# Shaping an antibody Fv against a PqqD family protein

A tyrosine at the end of a helix stood out in this site, among glutamates, alanines and glycines. The target was a PqqD family protein from Enterocloster aldenensis, possibly a single domain of it, and the binder was an antibody Fv. All structures and binding effects here were computed, and none was measured.

Target sequence: MCDILEKERAEGKAEGKAEGMAEGIAAFILDNLEEHKTEEQILAKLVKRFSLSREEAGKYLAEYVPKD

Starting design: VH: QVQLQESGPGLVKPSETLSLTCTVSGGSGSIRLHYWGWIRQPPGKGLEWIGSIIGRRLTSYNPSLKSRVTISVDTSKNQFSLKMNSMTAADTAVYYCARGLRQPSPTPPPRRSYAFDYWGQGTLVTVSS VL: QSALTQPPSVSGAPGQRVAISCTGSSANIGAGYPVHWYQQLPRTAPKLLIYGNSKRPSGVPDRFSGSQSGTSASLVITGLQPEDEADYFCQSYDGSLRASVFGTGTKVTVL

Backbone model:
């Protein structure tokens, strides 16, 4: 019982942080794209600022950069 | 200048699914480069945020509606859509699509409180048997 | 109760000043989430009037101003005009509800 309630609170907090981080990354990518930064410049900044691996940063960036 | 237009049925039977589409025209760039939202307003009442999408698939939903709402994007048609299942009379409202204005947050936490700077004209959806 | 509460109505004569409060909590405005304001003329879509607590979009007259202090925000209209008669809504984010929230709305009547 107590463990269930604490788990639900912890899961709510974790979901809130994950949602906020994803939104922060999206805003960062979009701001840099508006400033005409290259994909490589944005990747480097994502790795440094958000402590992401290059693979993780690439996955986020791909959601906002058209392949065509 | 960006223009948004809602389309979909004006009448939905109870328990059925509402499906609305917002077509985005004007302006530059892909729909995946912007913030988009759905907001509703029951007749004579206030505004309620339904949910938002950033880019192609980064969604967030009003938790009171989350179990029955899906927002999606069709980049090839420059459209985004709302599906809401299990409709009831309480869901009768004018439904608006809107574009989110990206802005810096003055303090943490991250940006979840963007304004909506362009709105569609709204479409009345009535839930009636 | 609503997360953001506004007075149901305010009124003023042409040329006068009216103020609309938006009362929140430590979960929303008090947590530093910005406040936005919308004007809704009868039978029309809302129009963004103020964003980021105090910024005006292009085309919004400077007689509209916004401010934030503590857990509350305020929209002030000076030099009240007949065309300002409308409903006004504040908006912010609530960290407890994990939702974007709109205020209860205020009808401004020009006497």
């Amino acid at each position: 019982m107590c463990d269930i309630l604490e788990k639900e609170r912890a899961e709510g907090k974790a979901e809130g942080k994950a949602e906020g981080m994803a939104e922060g990354i999206a805003a960062f990518i979009l701001d840099n794209l508006e400033e005409h930064k290259t994909e490589e410049q944005i990747l480097a900044k994502l790795v440094k600022r958000f402590s992401l691996s290059r693979e993780e940063a690439g996955k986020y960036l791909a959601e906002y950069v058209p392949k065509d | 200048q960006v223009q948004l237009q809602e389309s979909g049925p004006g009448l939905v039977k109870p328990s059925e699914t509402l499906s609305l589409t917002c077509t985005v025209s004007g302006g530059s760039g892909s729909i995946r480069l912007h913030y988009w939202g759905w907001i509703r307003q029951p007749p004579g009442k206030g505004l309620e945020w339904i949910g938002s999408i950033i880019g192609r698939r980064l969604t967030s939903y009003n938790p009171s509606l989350k179990s029955r709402v899906t927002i999606s994007v069709d980049t090839s048609k420059n459209q985004f859509s709302l599906k809401m299942n299990s409709m009831t009379a309480a869901d009768t409202a004018v439904y608006y699509c809107a574009r989110g204005l990206r802005q810096p947050s003055p303090t943490p936490p991250p940006r979840r409180s963007y304004a909506f700077d362009y709105w569609g004209q709204g479409t009345l959806v009535t839930v009636s048997s | 109760q609503s997360a953001l509460t506004q007075p149901p109505s305010v009124s003023g004569a042409p040329g006068q000043r009216v103020a609309i409060s938006c009362t929140g909590s430590s979960a929303n405005i008090g947590a530093g989430y910005p406040v936005h304001w919308y004007q809704q003329l009868p039978r029309t879509a809302p129009k963004l009037l103020i964003y980021g607590n105090s910024k005006r979009p292009s085309g919004v007259p400077d007689r509209f101003s916004g401010s934030q202090s503590g857990t509350s925000a305020s929209l002030v209209i000076t030099g009240l005009q007949p065309e300002d008669e409308a409903d006004y809504f504040c908006q912010s984010y609530d960290g407890s509800l994990r939702a974007s929230v709109f205020g209860t709305g205020t009808k401004v009547t020009v006497l």

H: and L: mark the binder's heavy and light chains, numbered sequentially along each, and unprefixed residues are the target's. Each variant was built from and compared with the parent, the best design up to that point.

## 1. CDR-H1 and CDR-H3

Incorporating H:Leu33Arg, H:Ser105Arg, H:Pro110Asn and H:Arg111Tyr boosted predicted affinity. H:Arg33 kept leucine's contact with Leu30, reached Leu33, and hydrogen-bonded to the backbone of Tyr64 instead of packing against that residue. H:Tyr111 lay against Glu23, Gly24 and Ala27, where arginine had only grazed Glu23. Positions H:105 and H:110 made no steady contact. No single substitution could be credited, and all four passed into the new parent.

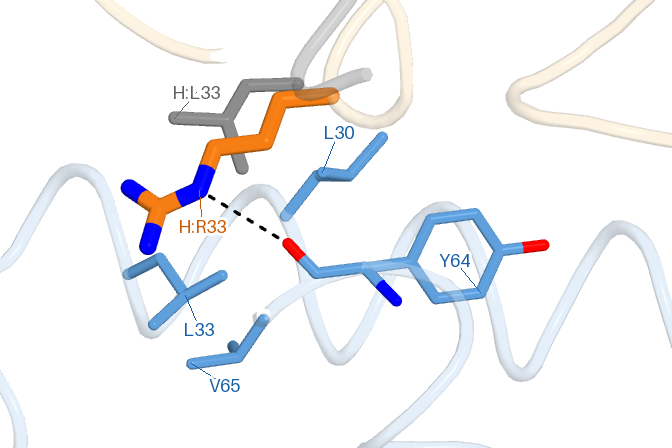
H:Leu33Arg beside Leu30, Leu33 and Tyr64, with the old side chain gray, the new one orange and target residues blue. Only one of the repeated predictions is pictured each time, with dashes for its possible hydrogen bonds; a bond that most other predictions lack is treated as absent in the text.

## 2. Position H:58

With H:Leu58Trp introduced, computed affinity fell sharply. This CDR-H2 leucine had rested against Ala22, whereas the variant could not be placed reliably on the target. The bulky indole may not have fitted against the helix.

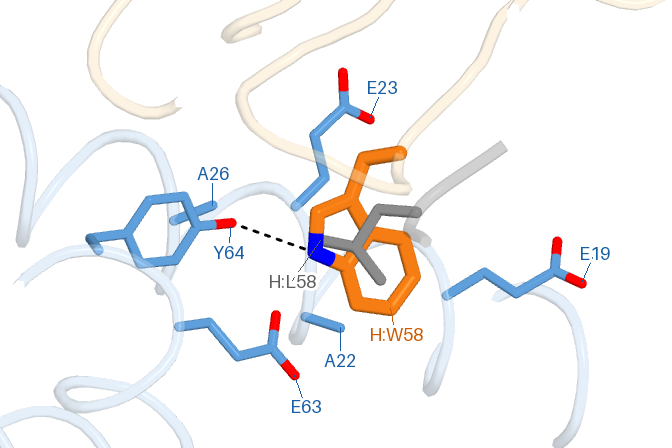
H:Leu58Trp near Ala22, Glu23 and Ala26.

## 3. CDR-H2 and CDR-H3

Relative to the parent, H:Gly55Asp, H:Leu58Tyr, H:Arg102Pro and H:Tyr111Trp greatly lowered modelled affinity. No dependable pose emerged. Proline could not replace the salt bridges from H:Arg102 to Asp31 and Glu34, although the added bulk or negative charge elsewhere might also have mattered.

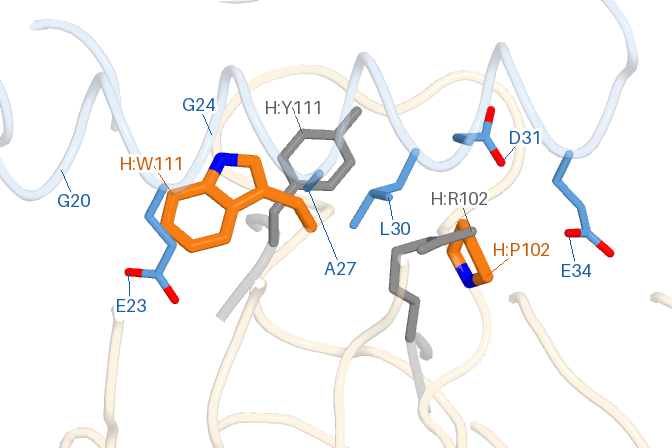
H:Tyr111Trp and H:Arg102Pro near Glu23, Ala27, Asp31 and Glu34.

## 4. Position H:111

With H:Tyr111Asp, the binder was predicted to rank below the parent. Aspartate still touched Glu23 and hydrogen-bonded to the Gly24 backbone, but lost Ala27, while H:Arg33 lost Leu30. A carboxylate beside Glu23 probably paid for both repulsion and the shedding of water.

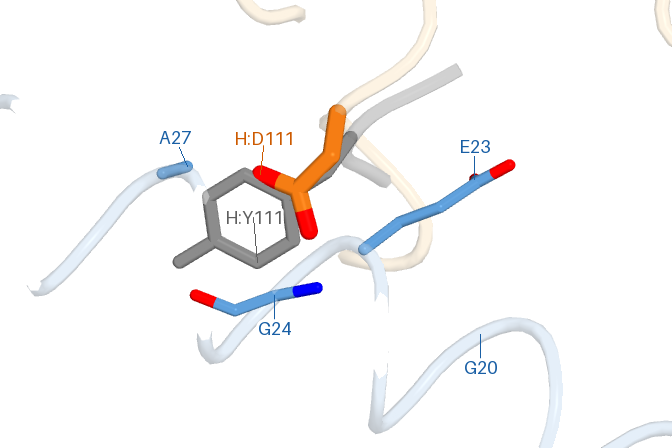
H:Tyr111Asp beside Glu23, Gly24 and Ala27.

## 5. Arginines on both chains

Following H:Arg32Lys, H:Arg57Tyr, H:Arg102His and L:Arg98His, the target was expected to be bound far worse. The binding mode became uncertain. H:Arg57 had paired with Glu63, and H:Arg102 with Asp31 and Glu34, so removing their charges together was a plausible cause.

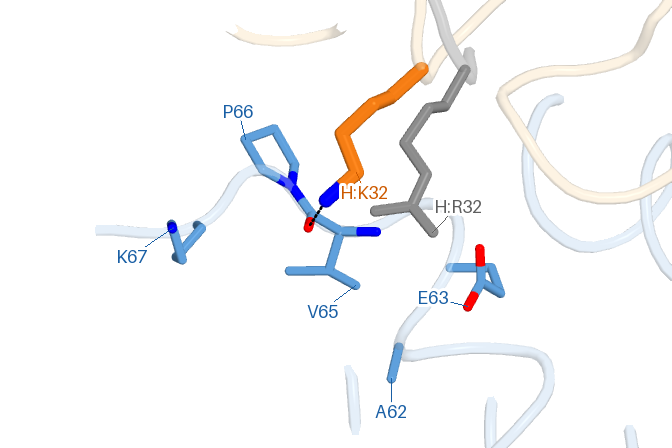
H:Arg32Lys near Ala62, Glu63 and Pro66.

## 6. Position H:33

Incorporating H:Arg33Tyr severely reduced predicted affinity. Arginine had laid its flexible chain against Leu30 and Leu33 while bonding to the Tyr64 backbone. Tyrosine gave no reliable complex, perhaps because a rigid ring could not follow that path.

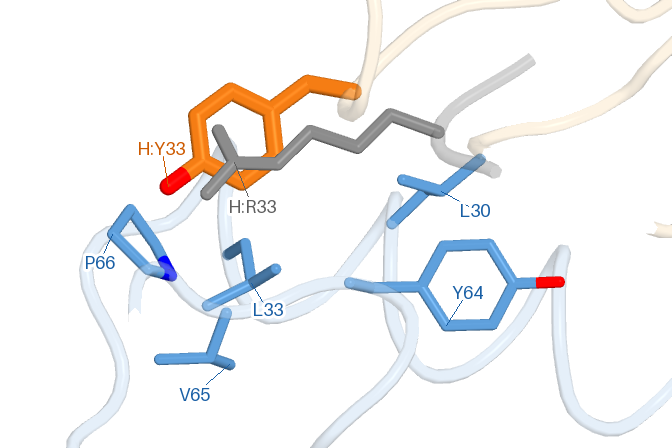
H:Arg33Tyr near Leu30, Leu33 and Tyr64.

## 7. Position H:56

With H:Arg56His introduced, computed affinity fell. The salt bridge from this CDR-H2 position to Glu63 gave way to packing and hydrogen bonds with that residue's side chain and backbone. These apparently did not make up for arginine's charge or reach.

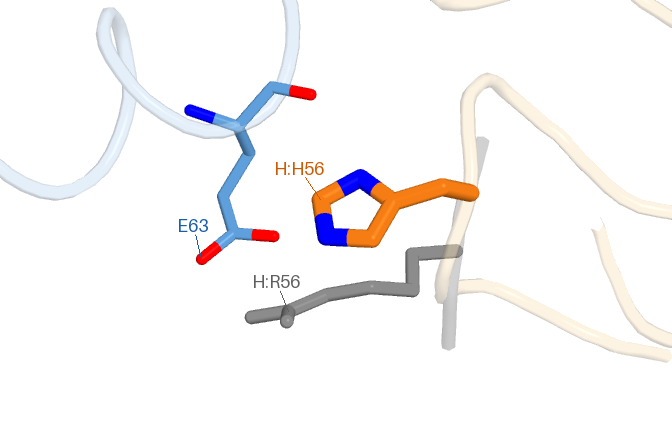
H:Arg56His beside Glu63.

## 8. Position H:33

H:Arg33His lowered modelled affinity relative to the parent. Arginine's contacts with Leu30, Leu33 and Tyr64 had no trustworthy counterpart, since the pose was unresolved. Together with the tyrosine variant, this suggested that rings suited the position poorly.

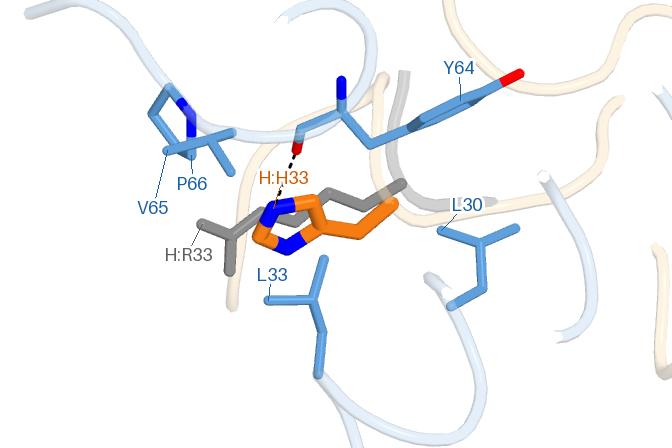
H:Arg33His near Leu30, Leu33 and Tyr64.

## 9. CDR-H1 and CDR-H2

With H:Arg32Lys, H:Arg56Tyr, H:Arg57Leu and H:Leu58Met, the binder was predicted to rank far below the parent. Its placement was unclear. Every arginine that had held Glu63, by side chain or backbone, was replaced, which may have released that end of the site.

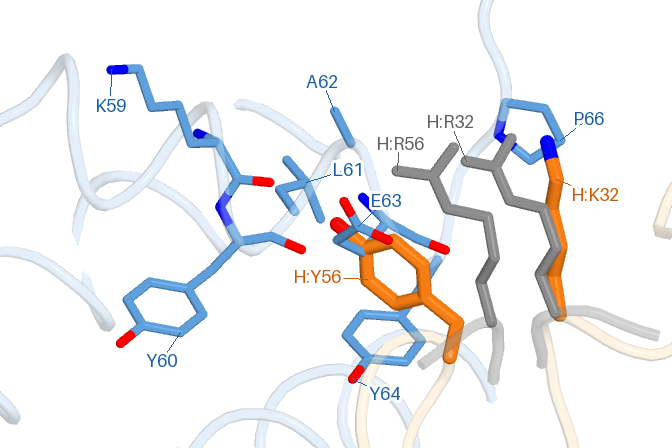
H:Arg32Lys and H:Arg56Tyr near Ala62, Glu63 and Tyr64, with the variant laid onto the parent's pose.

## 10. Position H:111

Following H:Tyr111Thr, the target was expected to be bound better. Threonine kept only the Ala27 contact, but its CDR-H3 neighbours gained: H:Pro106 met Ala27, H:Arg102 packed against Asp31, and the H:Arg105 backbone hydrogen-bonded to Asp31. A small side chain without aspartate's charge seemingly let the loop settle onto the helix. This variant became the parent.

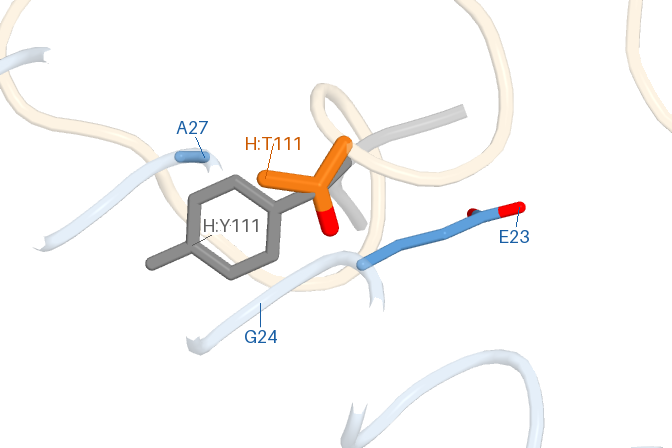
H:Tyr111Thr beside Glu23, Gly24 and Ala27.

## 11. CDR-H2 and CDR-H3

Incorporating H:Ile54Leu, H:Pro106Gly, H:Thr107Ser and H:Asn110Pro greatly reduced predicted affinity. H:Leu54 added Leu30 to its Tyr64 contact, but H:Tyr35 lost Leu30. Glycine gave up proline's packing against Ala27 and Asp31, the H:Arg105 bond to Asp31 vanished, and H:Thr111 traded Ala27 for a hydrogen bond to Glu23. Positions H:107 and H:110 still lacked steady contacts. Moving proline's stiffness along the loop may have reshaped it.

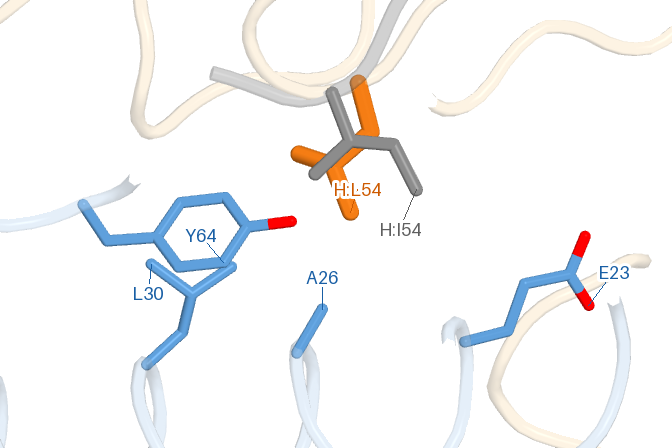
H:Ile54Leu beside Leu30 and Tyr64.

## 12. CDR-H2 and CDR-H3

With H:Ile54Met, H:Arg102Lys, H:Thr111Asn and H:Arg112Asn introduced, computed affinity fell steeply. No convincing complex formed. Asparagine could not reproduce the salt bridges from H:Arg112 to Glu19 and Glu23, and lysine lacked the forked group with which H:Arg102 had spanned Asp31 and Glu34. Their separate effects remained unknown.

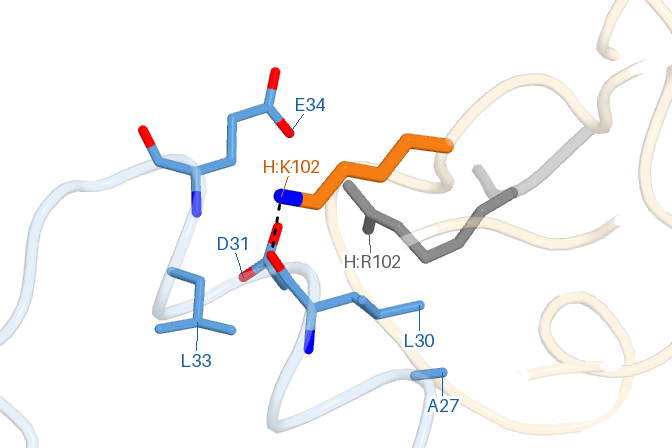
H:Arg102Lys near Leu30, Asp31 and Glu34.

## 13. The heavy-chain loops

Relative to the parent, H:Arg33Asp, H:Arg56Phe, H:Arg105Leu and H:Thr111Val greatly lowered modelled affinity. The pose was indeterminate. The set stripped positive charge from a binder facing an acidic surface and put a carboxylate where arginine had met Leu30 and the Tyr64 backbone, either of which could have contributed.

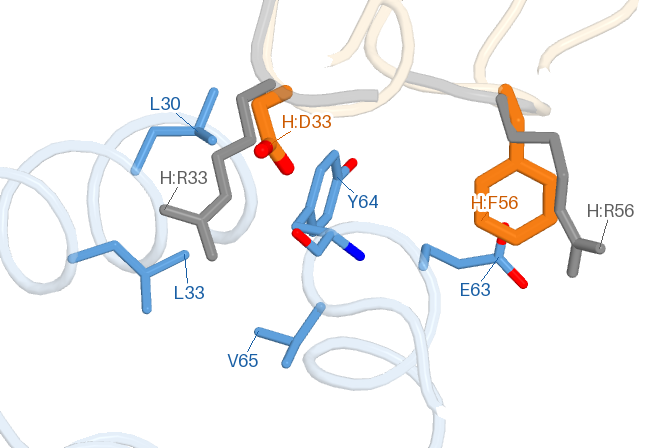
H:Arg33Asp and H:Arg56Phe near Leu30, Glu63 and Tyr64, with the variant laid onto the parent's pose.

## 14. Position H:112

With H:Arg112Gln, the binder was predicted to rank far below the parent. Arginine had lain across Gly20, bonded to the Gly16 backbone and formed salt bridges with Glu19 and Glu23. Glutamine managed only a hydrogen bond to Glu23, and H:Arg102 lost its packing against Leu30 and Asp31. Both length and charge seemed to matter on this exposed helix face.

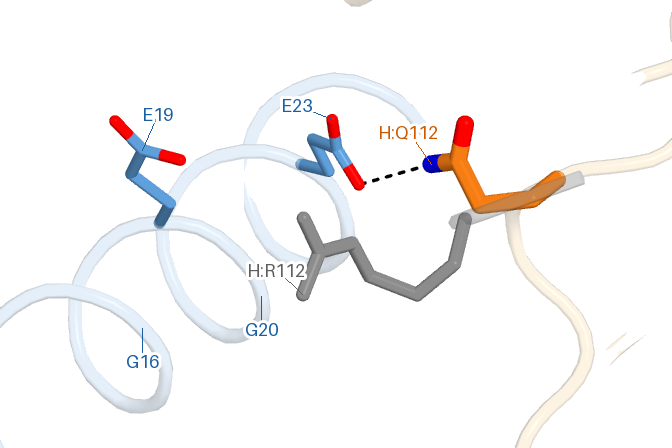
H:Arg112Gln beside Gly16, Glu19, Gly20 and Glu23.

## 15. Position H:32

Following H:Arg32Asn, the target was expected to be bound worse. The hydrogen bond from this CDR-H1 position moved from the backbone of Ala62 to that of Glu63. H:Arg56 exchanged its salt bridge for packing and backbone bonds, while H:Arg102 and H:Pro106 stopped packing against Asp31. The short amide apparently offered little in return.

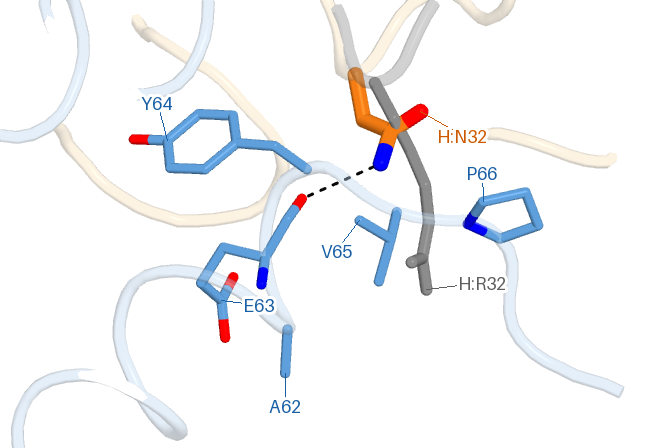
H:Arg32Asn near Ala62, Glu63 and Tyr64.

## 16. Position H:32

Incorporating H:Arg32Phe greatly boosted predicted affinity. The backbone bond to Ala62 was replaced by packing against Tyr64, Val65 and Pro66, and H:Arg33 regained Leu33. Covering this nonpolar patch probably outweighed the lost hydrogen bond. H:Arg56 gave up its salt bridge here too, so that bridge appeared dispensable. The variant became the parent.

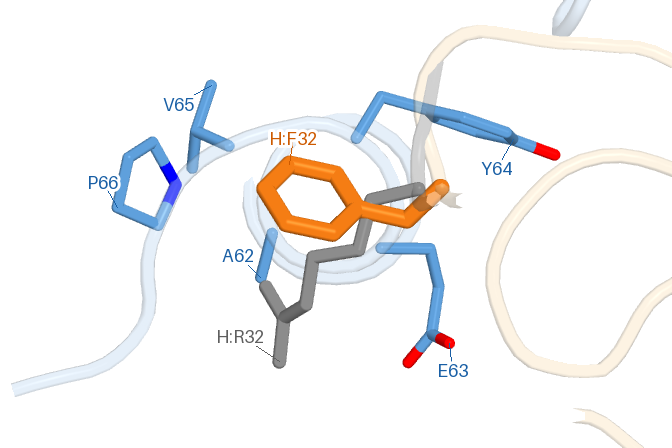
H:Arg32Phe beside Tyr64, Val65 and Pro66.

## 17. CDR-H2, CDR-H3 and CDR-L3

With H:Gly55Tyr, H:Arg57His, H:Arg112Tyr and L:Arg98Leu introduced, computed affinity fell sharply. The variant had no reliable placement. The replaced arginines had paired with Glu63, Glu23, Glu19 and Glu15, so charge pairing was probably lost at both ends of the site.

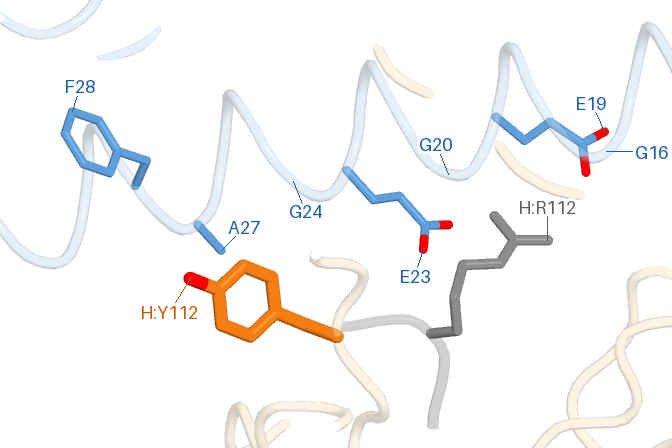
H:Arg112Tyr near Glu19, Gly20 and Glu23, with the variant laid onto the parent's pose.

## The resulting design

Variant 16 was the best overall, with a confidently modelled interface and predicted binding far above the start. It carried H:Arg32Phe, H:Leu33Arg, H:Ser105Arg, H:Pro110Asn and H:Arg111Thr.

Final design: VH: QVQLQESGPGLVKPSETLSLTCTVSGGSGSIFRHYWGWIRQPPGKGLEWIGSIIGRRLTSYNPSLKSRVTISVDTSKNQFSLKMNSMTAADTAVYYCARGLRQPRPTPPNTRSYAFDYWGQGTLVTVSS VL: QSALTQPPSVSGAPGQRVAISCTGSSANIGAGYPVHWYQQLPRTAPKLLIYGNSKRPSGVPDRFSGSQSGTSASLVITGLQPEDEADYFCQSYDGSLRASVFGTGTKVTVL

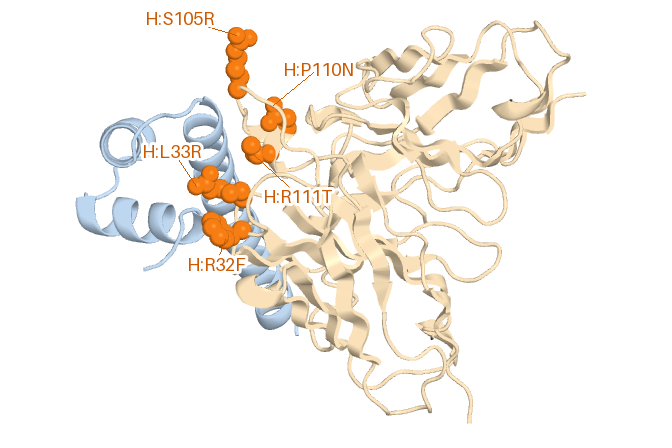
The final complex, with the target pale blue, the binder pale orange and side chains that differ from the start as orange spheres.

## What the target asked of a binder

The predictions favored arginines along the acidic surface. H:Arg112 between Glu19 and Glu23 had the clearest support, and arginine also beat histidine at H:56, beside Glu63. H:Arg102 at Asp31 and Glu34, H:Arg57 at Glu63 and L:Arg98 at Glu15 and Glu19 completed the pattern, though none was tested alone.

They also favored phenylalanine at H:32 over Tyr64, Val65 and Pro66, and a flexible arginine at H:33 across Leu30 and Leu33. Where the helix presented glycine and alanine, modest uncharged side chains fared best: threonine at H:111 and leucine at H:58, with H:Pro106 retained against Ala27.

The changes to avoid, on these predictions, were rings at H:33, tryptophan at H:58, asparagine at H:32, aspartate at H:111 and loss of the long, charged side chain at H:112.